The target is a GrpB-like predicted nucleotidyltransferase (UPF0157 family) from Rhizobium esperanzae.

Target sequence: MDSVFRIVSHDCDEFRRERERLFIEVRNVTPVGLLLEVGSTAVPGLIGKEDIDFALIVPADQFVVARADLDKSFQRDGQQLSNFQYQGYVLPSKFDAAVQLTIRGSKFDTFQNFVSKMRRSPSLRRAYNKLKLEWDGKPMDEYRVAKRKFIEDVL

Starting binder sequence: MNFDPFKFESKEDQELFKNYLEEKPLTKEQYDRLDKIARENGYKDAEEMSDAFIKLYLYDLIK

Here is the predicted structure of the unmutated complex.
Amino acid sequence: MDSVFRIVSHDCDEFRRERERLFIEVRNVTPVGLLLEVGSTAVPGLIGKEDIDFALIVPADQFVVARADLDKSFQRDGQQLSNFQYQGYVLPSKFDAAVQLTIRGSKFDTFQNFVSKMRRSPSLRRAYNKLKLEWDGKPMDEYRVAKRKFIEDVL
Amino acid sequence: MNFDPFKFESKEDQELFKNYLEEKPLTKEQYDRLDKIARENGYKDAEEMSDAFIKLYLYDLIK
């Protein structure tokens, strides 16, 4: 079944409140590490599908504990890479929401680099938004190819 | 970009790279195979190929 990439606009208050609720829920499940929003919601002016993405960044010696905490409450995302430095989770929500557990300083600790690049560069933000507008309403798999090329070329 | 796991020439090579990324033990022959694949794709070795893939993979996951 083919999916379509769609820019989605939700009630701004509802979306904001859900992001806040999920942040608190993850913090209640595990007290360790630095929890940050990442992805488009962390960059003012980016548009998108209004997905909710968190990174939980932990020192190496807290990874196993944090993973055990998250495992008690959330499902591991079985479609993602998983190893001793990285574990993604699905957060139950009406929005598409996830938390990505990473070891601080590892090759998996890269989400903040994305956010920083986008925050510093109006031209990157405009290019990324233009890409999304160009692909709005088109097949998801073709959008993903274009997105990967954009990431490779500019990030 | 030649790093989509679904773009490997064989399912065996795709699984081999997935196992490498997941830090599962591999044989010497399997490491050598991955190094060959990496060089065919313009990388020094499997480690360099994996570093490049992980960056793109993670950026692709976030919206």
């Amino acid at each position: 079944m083919d999916s379509v990439f769609r820019i989605v606009s939700h009630d701004c208050d509802e979306f904001r409140r859900e992001r806040e609720r999920l942040f608190i829920e993850v913090r209640n499940v595990t007290p360790v590490g630095l929890l940050l929003e990442v992805g488009s919601t962390a960059v003012p002016g980016l548009i998108g599908k209004e997905d909710i993405d968190f990174a939980l960044i932990v020192p190496a010696d807290q990874f196993v504990v944090a993973r055990a905490d998250l495992d008690k409450s959330f499902q591991r995302d079985g479609q993602q890479l998983s190893n001793f430095q990285y574990q993604g989770y699905v957060l139950p929500s009406k929005f598409d929401a996830a938390v990505q557990l990473t070891i601080r300083g590892s090759k998996f600790d890269t989400f903040q680099n994305f956010v920083s690049k986008m925050r510093r560069s109006p031209s990157l933000r405009r290019a990324y938004n233009k890409l999304k507008l160009e692909w709005d309403g088109k097949p998801m798999d073709e959008y993903r190819v274009a997105k990967r090329k954009f990431i490779e070329d500019v990030l | 970009m030649n790093f989509d796991p679904f773009k490997f020439e064989s399912k065996e090579d795709q699984e081999l790279f997935k196992n490498y990324l997941e830090e599962k033990p591999l044989t010497k022959e399997q490491y050598d195979r991955l190094d060959k694949i990496a060089r065919e794709n313009g990388y020094k070795d499997a480690e360099e190929m994996s570093d490049a893939f992980i960056k793109l993979y993670l950026y692709d996951l976030i919206k």

All structures and binding outcomes here are computed predictions, and none has been measured.

The first step is E23->Q, and the predicted interface is plausibly more stable after it. In a binder loop, E23 rests against the target's N83 and F84 and hydrogen-bonds to Q85. Glutamine keeps all of this and adds a hydrogen bond to the F84 backbone, probably because its amide can donate where a carboxylate only accepts. This variant becomes the current lead.

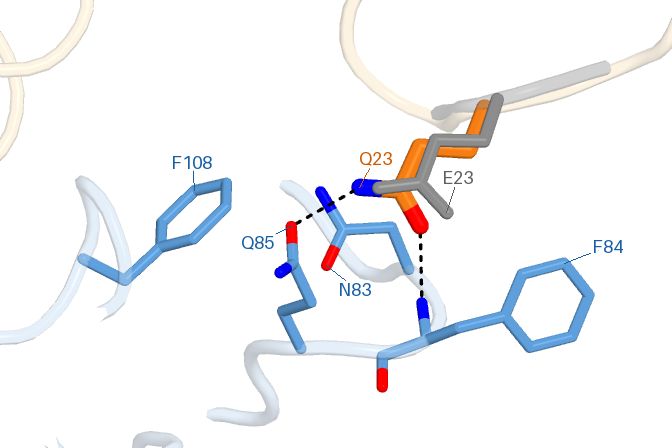
E23->Q beside target N83, F84 and Q85, with the old side chain gray, the new one orange and target residues blue. Each close-up shows one of several predicted models, with close polar atoms joined by dashes; a bond that most other predictions lack is treated as absent in the text.

If Q23->R is introduced next, the predicted verdict for binding is severe impairment. Arginine gives up the contacts with target N83, F84 and Q85 and brings its positive charge close to the target's K107. Lost fit and repulsion are both likely costs, and Q23 stays.

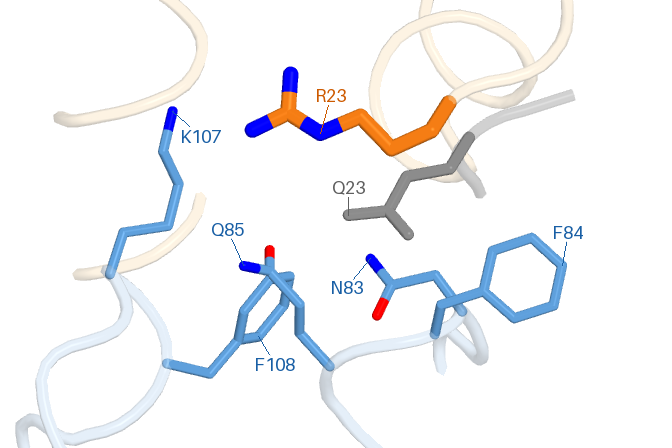
Q23->R with target N83, F84, Q85 and K107.

Set against the current lead, the I54->P variant is predicted to bind far more weakly. I54, in the binder's third helix, lies against target K107 and F108. With proline, no reliable bound arrangement emerges. Lacking a backbone NH, proline may distort the helix that supplies much of the interface.

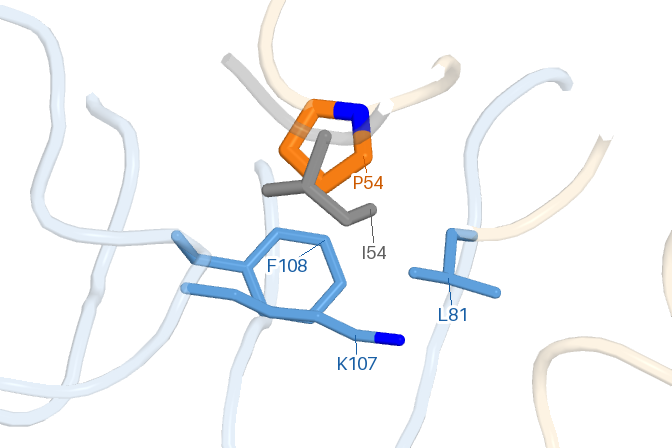
I54->P near target L81, K107 and F108.

The K63->R swap is about neutral for predicted affinity. The binder's C-terminal lysine hydrogen-bonds through its backbone to target S40 and D53, touches K49 and D51, and forms salt bridges with D53 and D96. Arginine keeps the backbone bonds, leaves K49 and pairs with target D51 instead of D96. The trade looks even, and the lead is unchanged.

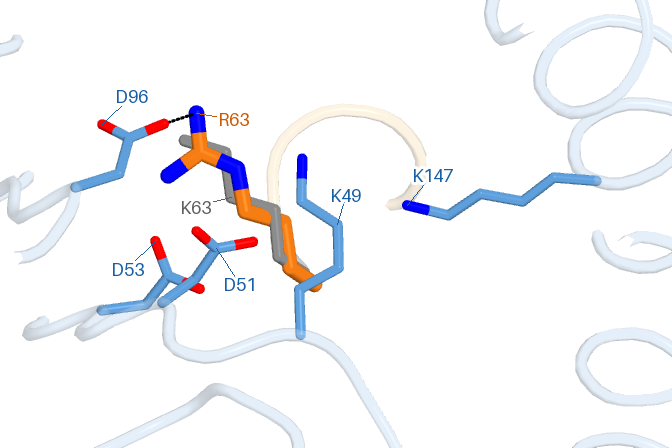
K63->R among target K49, D51, D53 and D96.

Modeling suggests that with K63->N the binder roughly retains its affinity. Asparagine abandons the acidic patch and settles against target F114 and Y128, while binder I62 picks up target D53 and loses its backbone bond to K147. The tail seems to have alternative resting places, so its positive charge appears dispensable. K63 is kept.

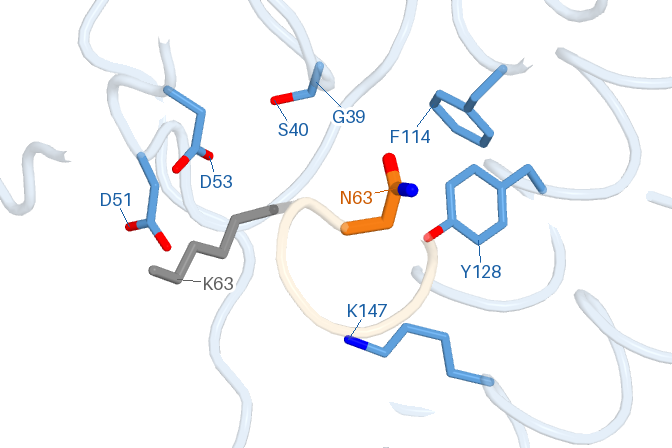
K63->N with target S40, D51, D53, F114 and Y128.

After L21->K, the modeled interface is plausibly less stable. L21, in the binder's first helix, packs against target L81 and hydrogen-bonds through its backbone to N83. Lysine preserves only the backbone bond, suggesting that a charged side chain is a poor partner for L81. New contacts from binder K55 and Y59 to target E152 do not rescue it.

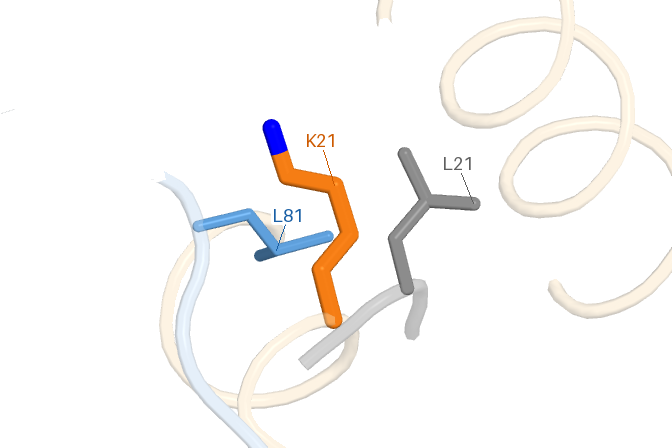
L21->K next to target L81.

With M1->Y/D45->N, the predicted verdict is improvement. At the binder's N-terminus, methionine has no consistent partner, whereas tyrosine lies against target L81. Loop position 45 makes no lasting contact before or after. Elsewhere, binder D4 and Y59 engage target R148 and K55 pairs with E152, while binder E47 and S50 release K107. Covering L81 is an appealing explanation, but neither swap is tested alone. Both enter the current lead.

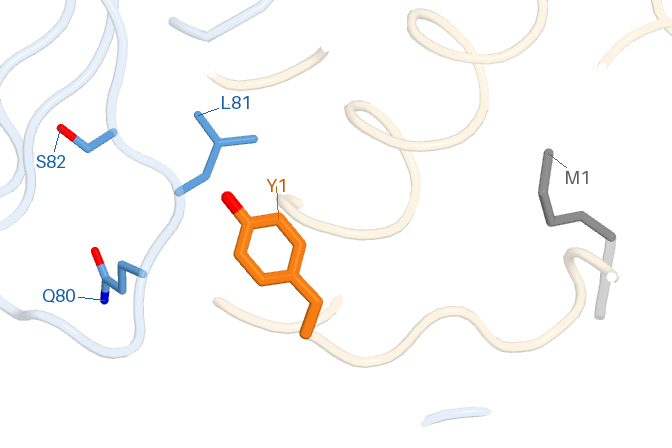
M1->Y near target Q80, L81 and S82, with the old binder superimposed on the new pose.

Between the Q23->G variant and the current lead, the variant is the weaker predicted binder. With no side chain, this loop position loses its hold on target N83, F84 and Q85. Glycine brings no repulsive charge, so the result suggests that glutamine's contacts are valuable in themselves, though extra loop flexibility could contribute.

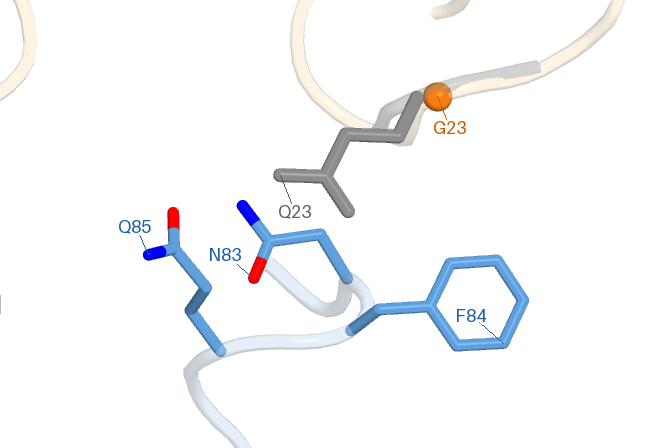
Q23->G with target N83, F84 and Q85.

The Y57->L swap reduces predicted affinity. From the third helix, Y57 packs against target L81 and hydrogen-bonds to its backbone. Leucine keeps the packing without the bond, and neighboring binder L58 loses target Y86. The hydroxyl and the aromatic ring disappear together, so this step cannot say which matters.

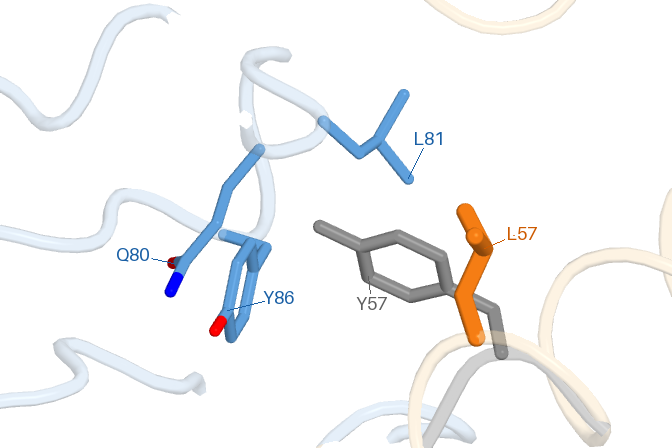
Y57->L beside target Q80, L81 and Y86.

Upon L21->Y/L56->Y, the binder loses affinity in the model. In the current lead, L21 offers only its backbone bond to target N83; Y21 adds packing on L81, but binder Y1 loses that same partner. In the third helix, Y56 keeps leucine's contact with target R148 and adds a hydrogen bond to E152, while binder Y59 loses its bond to E152 and D4 its bond to R148. The larger rings may simply displace existing contacts, although their separate effects are unknown.

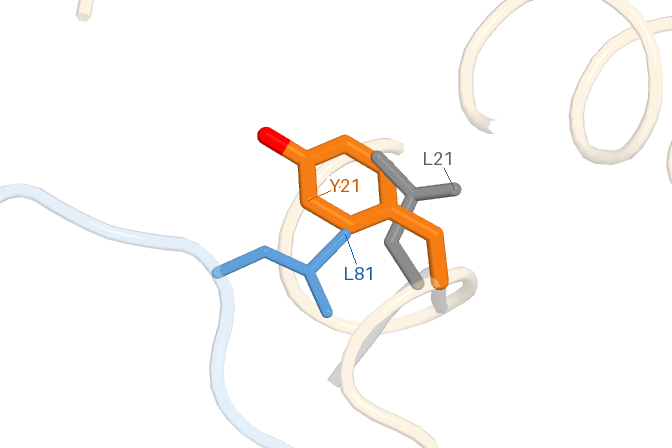
L21->Y next to target L81.

The interface after L21->P/L56->D is predicted to be far less stable. No dependable pose remains to replace the leucines' contacts with target N83 and R148. Proline could disrupt the first helix, and aspartate puts a charge with little helical preference at a packing position. Either or both could be responsible.

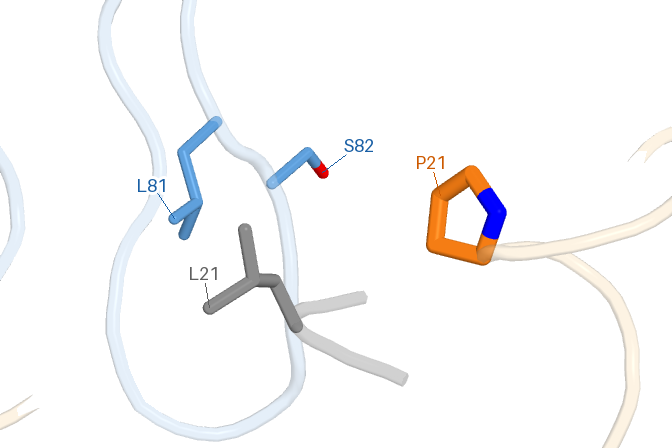
L21->P near target L81 and S82, with the variant superimposed on the earlier design's pose.

If L56->S is introduced, binding is expected to be impaired. Serine hydrogen-bonds to target R148 instead of packing against it. Around it, binder D4 loses its bond to R148, and K55 and Y59 lose their polar links to target E152. Leucine's nonpolar bulk may support this cluster in a way that a small polar group cannot.

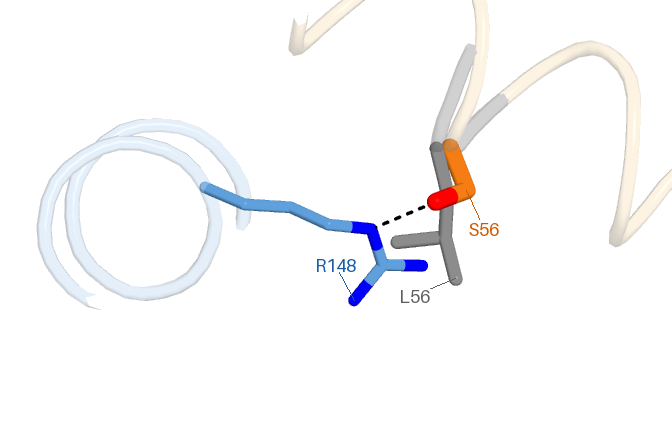
L56->S beside target R148.

Compared with the current lead, the E22->D variant is computed to bind more weakly. E22, in the first helix, only grazes target S82 and N83. Aspartate gains a hydrogen bond to the S82 backbone, and binder Y57 reaches target Y86, so the contacts do not explain the decline. Aspartate's lower helical preference is one possibility.

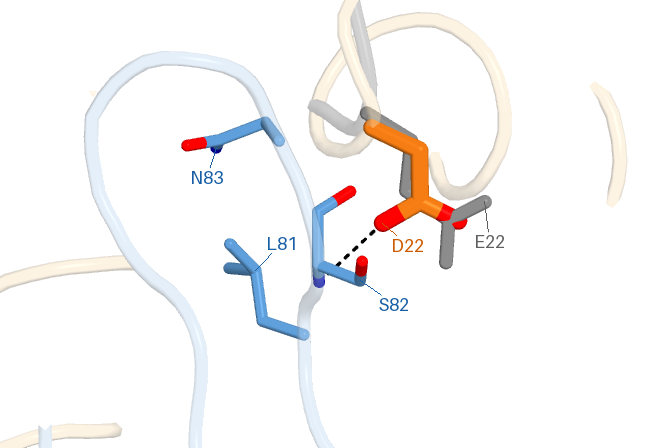
E22->D with target L81, S82 and N83.

The Y59->F swap lowers predicted affinity. This third-helix tyrosine lies across target R148, I151, E152 and L155 and hydrogen-bonds to E152. Phenylalanine keeps I151 but shifts toward F114, Y128 and K147, bonding to K147 through its backbone. The hydroxyl probably helps anchor the ring in the more favorable site.

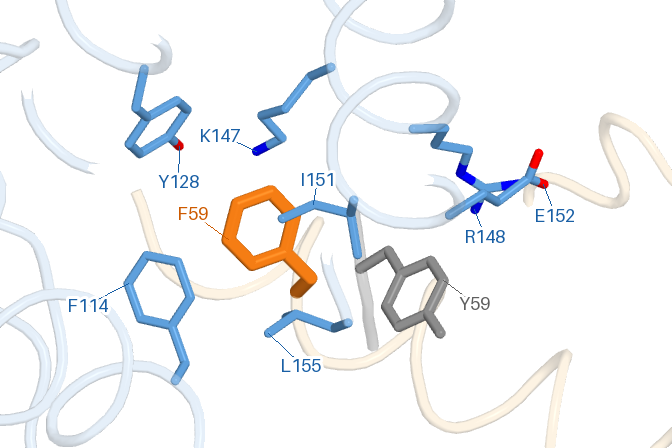
Y59->F among target F114, Y128, K147, R148, I151, E152 and L155.

Modeling indicates that L56->I costs the binder affinity. Isoleucine still packs against target R148, yet the hydrogen bonds from binder D4 to R148 and from Y59 to target E152 vanish, as they do in the serine and tyrosine variants. Hydrophobicity alone seems insufficient, and branching next to the helix backbone may spoil the fit.

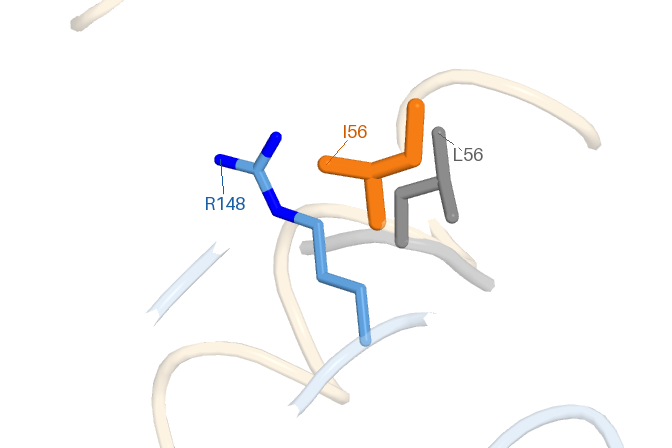
L56->I beside target R148.

Following E22->G, the computed interface is much less stable. Locally, only a glancing contact with target S82 goes, which hardly accounts for the drop. Farther off, binder D4 loses its bond to target R148, and K55 and Y59 lose theirs to E152. Glycine, like aspartate, favors helices less than glutamate does, so E22 may serve mainly to keep the binder in shape.

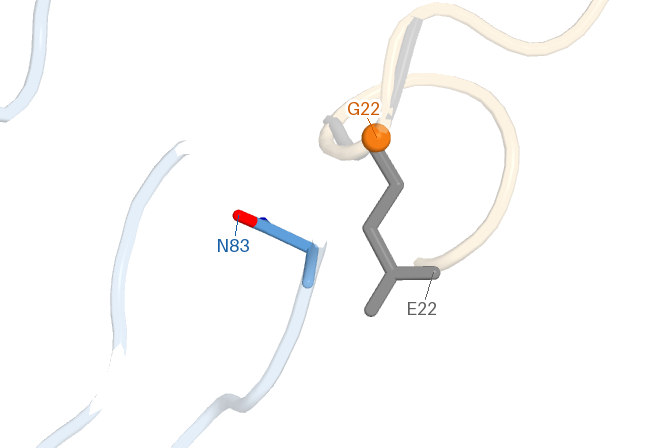
E22->G near target N83, with the old binder superimposed on the new pose.

For Y57->F, the predicted verdict is improved binding. Phenylalanine gives up the hydrogen bond to the target's L81 backbone but now packs against Q80, Y86 and F108 as well as L81. Binder L58 loses Y86, while L61 gains target Q80, D4 forms a salt bridge with R148, and Y59 bonds through its backbone to K147. Read alongside the leucine result, this suggests that the ring is what counts and that it seats better without a hydroxyl. The variant becomes the current lead.

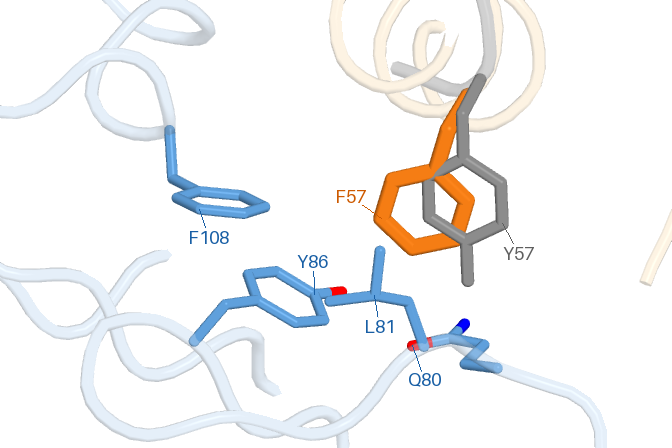
Y57->F among target Q80, L81, Y86 and F108.

Measured against that lead in the model, the Q23->E/N45->D variant binds more weakly. Both swaps restore starting residues. E23 makes the same contacts with target N83 and F84 as glutamine, and position 45 stays clear of the target, so local contacts offer no explanation. Farther away, binder Y59 loses its backbone bond to target K147. The result agrees with the earlier preference for Q23, but the paired swaps cannot be separated.

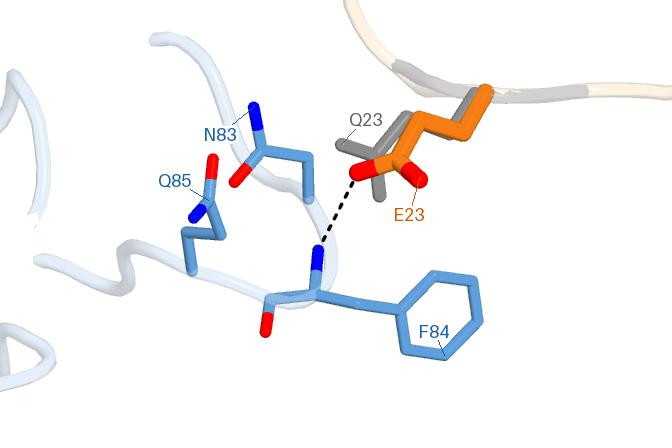
Q23->E with target N83, F84 and Q85.

The best design overall carries M1->Y/E23->Q/D45->N/Y57->F. It is predicted to bind far better than the starting binder, with a confidently modeled interface.

Final binder sequence: YNFDPFKFESKEDQELFKNYLEQKPLTKEQYDRLDKIARENGYKNAEEMSDAFIKLFLYDLIK

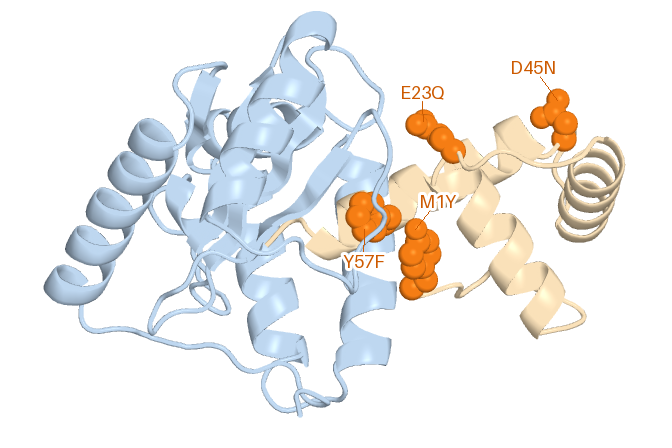
The final complex, with the target pale blue, the binder pale orange and side chains that differ from the start as orange spheres.

For this target, the predictions favor an intact third helix whose nonpolar side chains, with those of the tail, cover target L81, Y86, F108, F111, F114 and I151. Binder position 57 does best with phenylalanine, 59 with a tyrosine that can bond to target E152, and 56 with leucine against target R148. Binder I54, L58, L61 and I62 complete the packing. Salt bridges join binder D4 and D60 to target R148, binder K55 to target E152, and binder D51 to target K107. Of these supporting residues, only I54 is probed by a swap.

Along target residues 81 to 85, the models prefer glutamine at binder position 23 and leucine at 21, with glutamate at 22 probably supporting the helix. Y1 also covers target L81, though its benefit is seen only together with N45. Binder position 63 is forgiving, accepting lysine, arginine or asparagine.

The predictions argue against proline in the contacting helices, glycine or aspartate at 22, lysine at 21, and arginine or glycine at 23. They also discourage adding a hydrogen bond at the expense of packing, as serine does at 56. Each hydroxyl needs its own judgment, since the models favor keeping it at 59 and removing it at 57.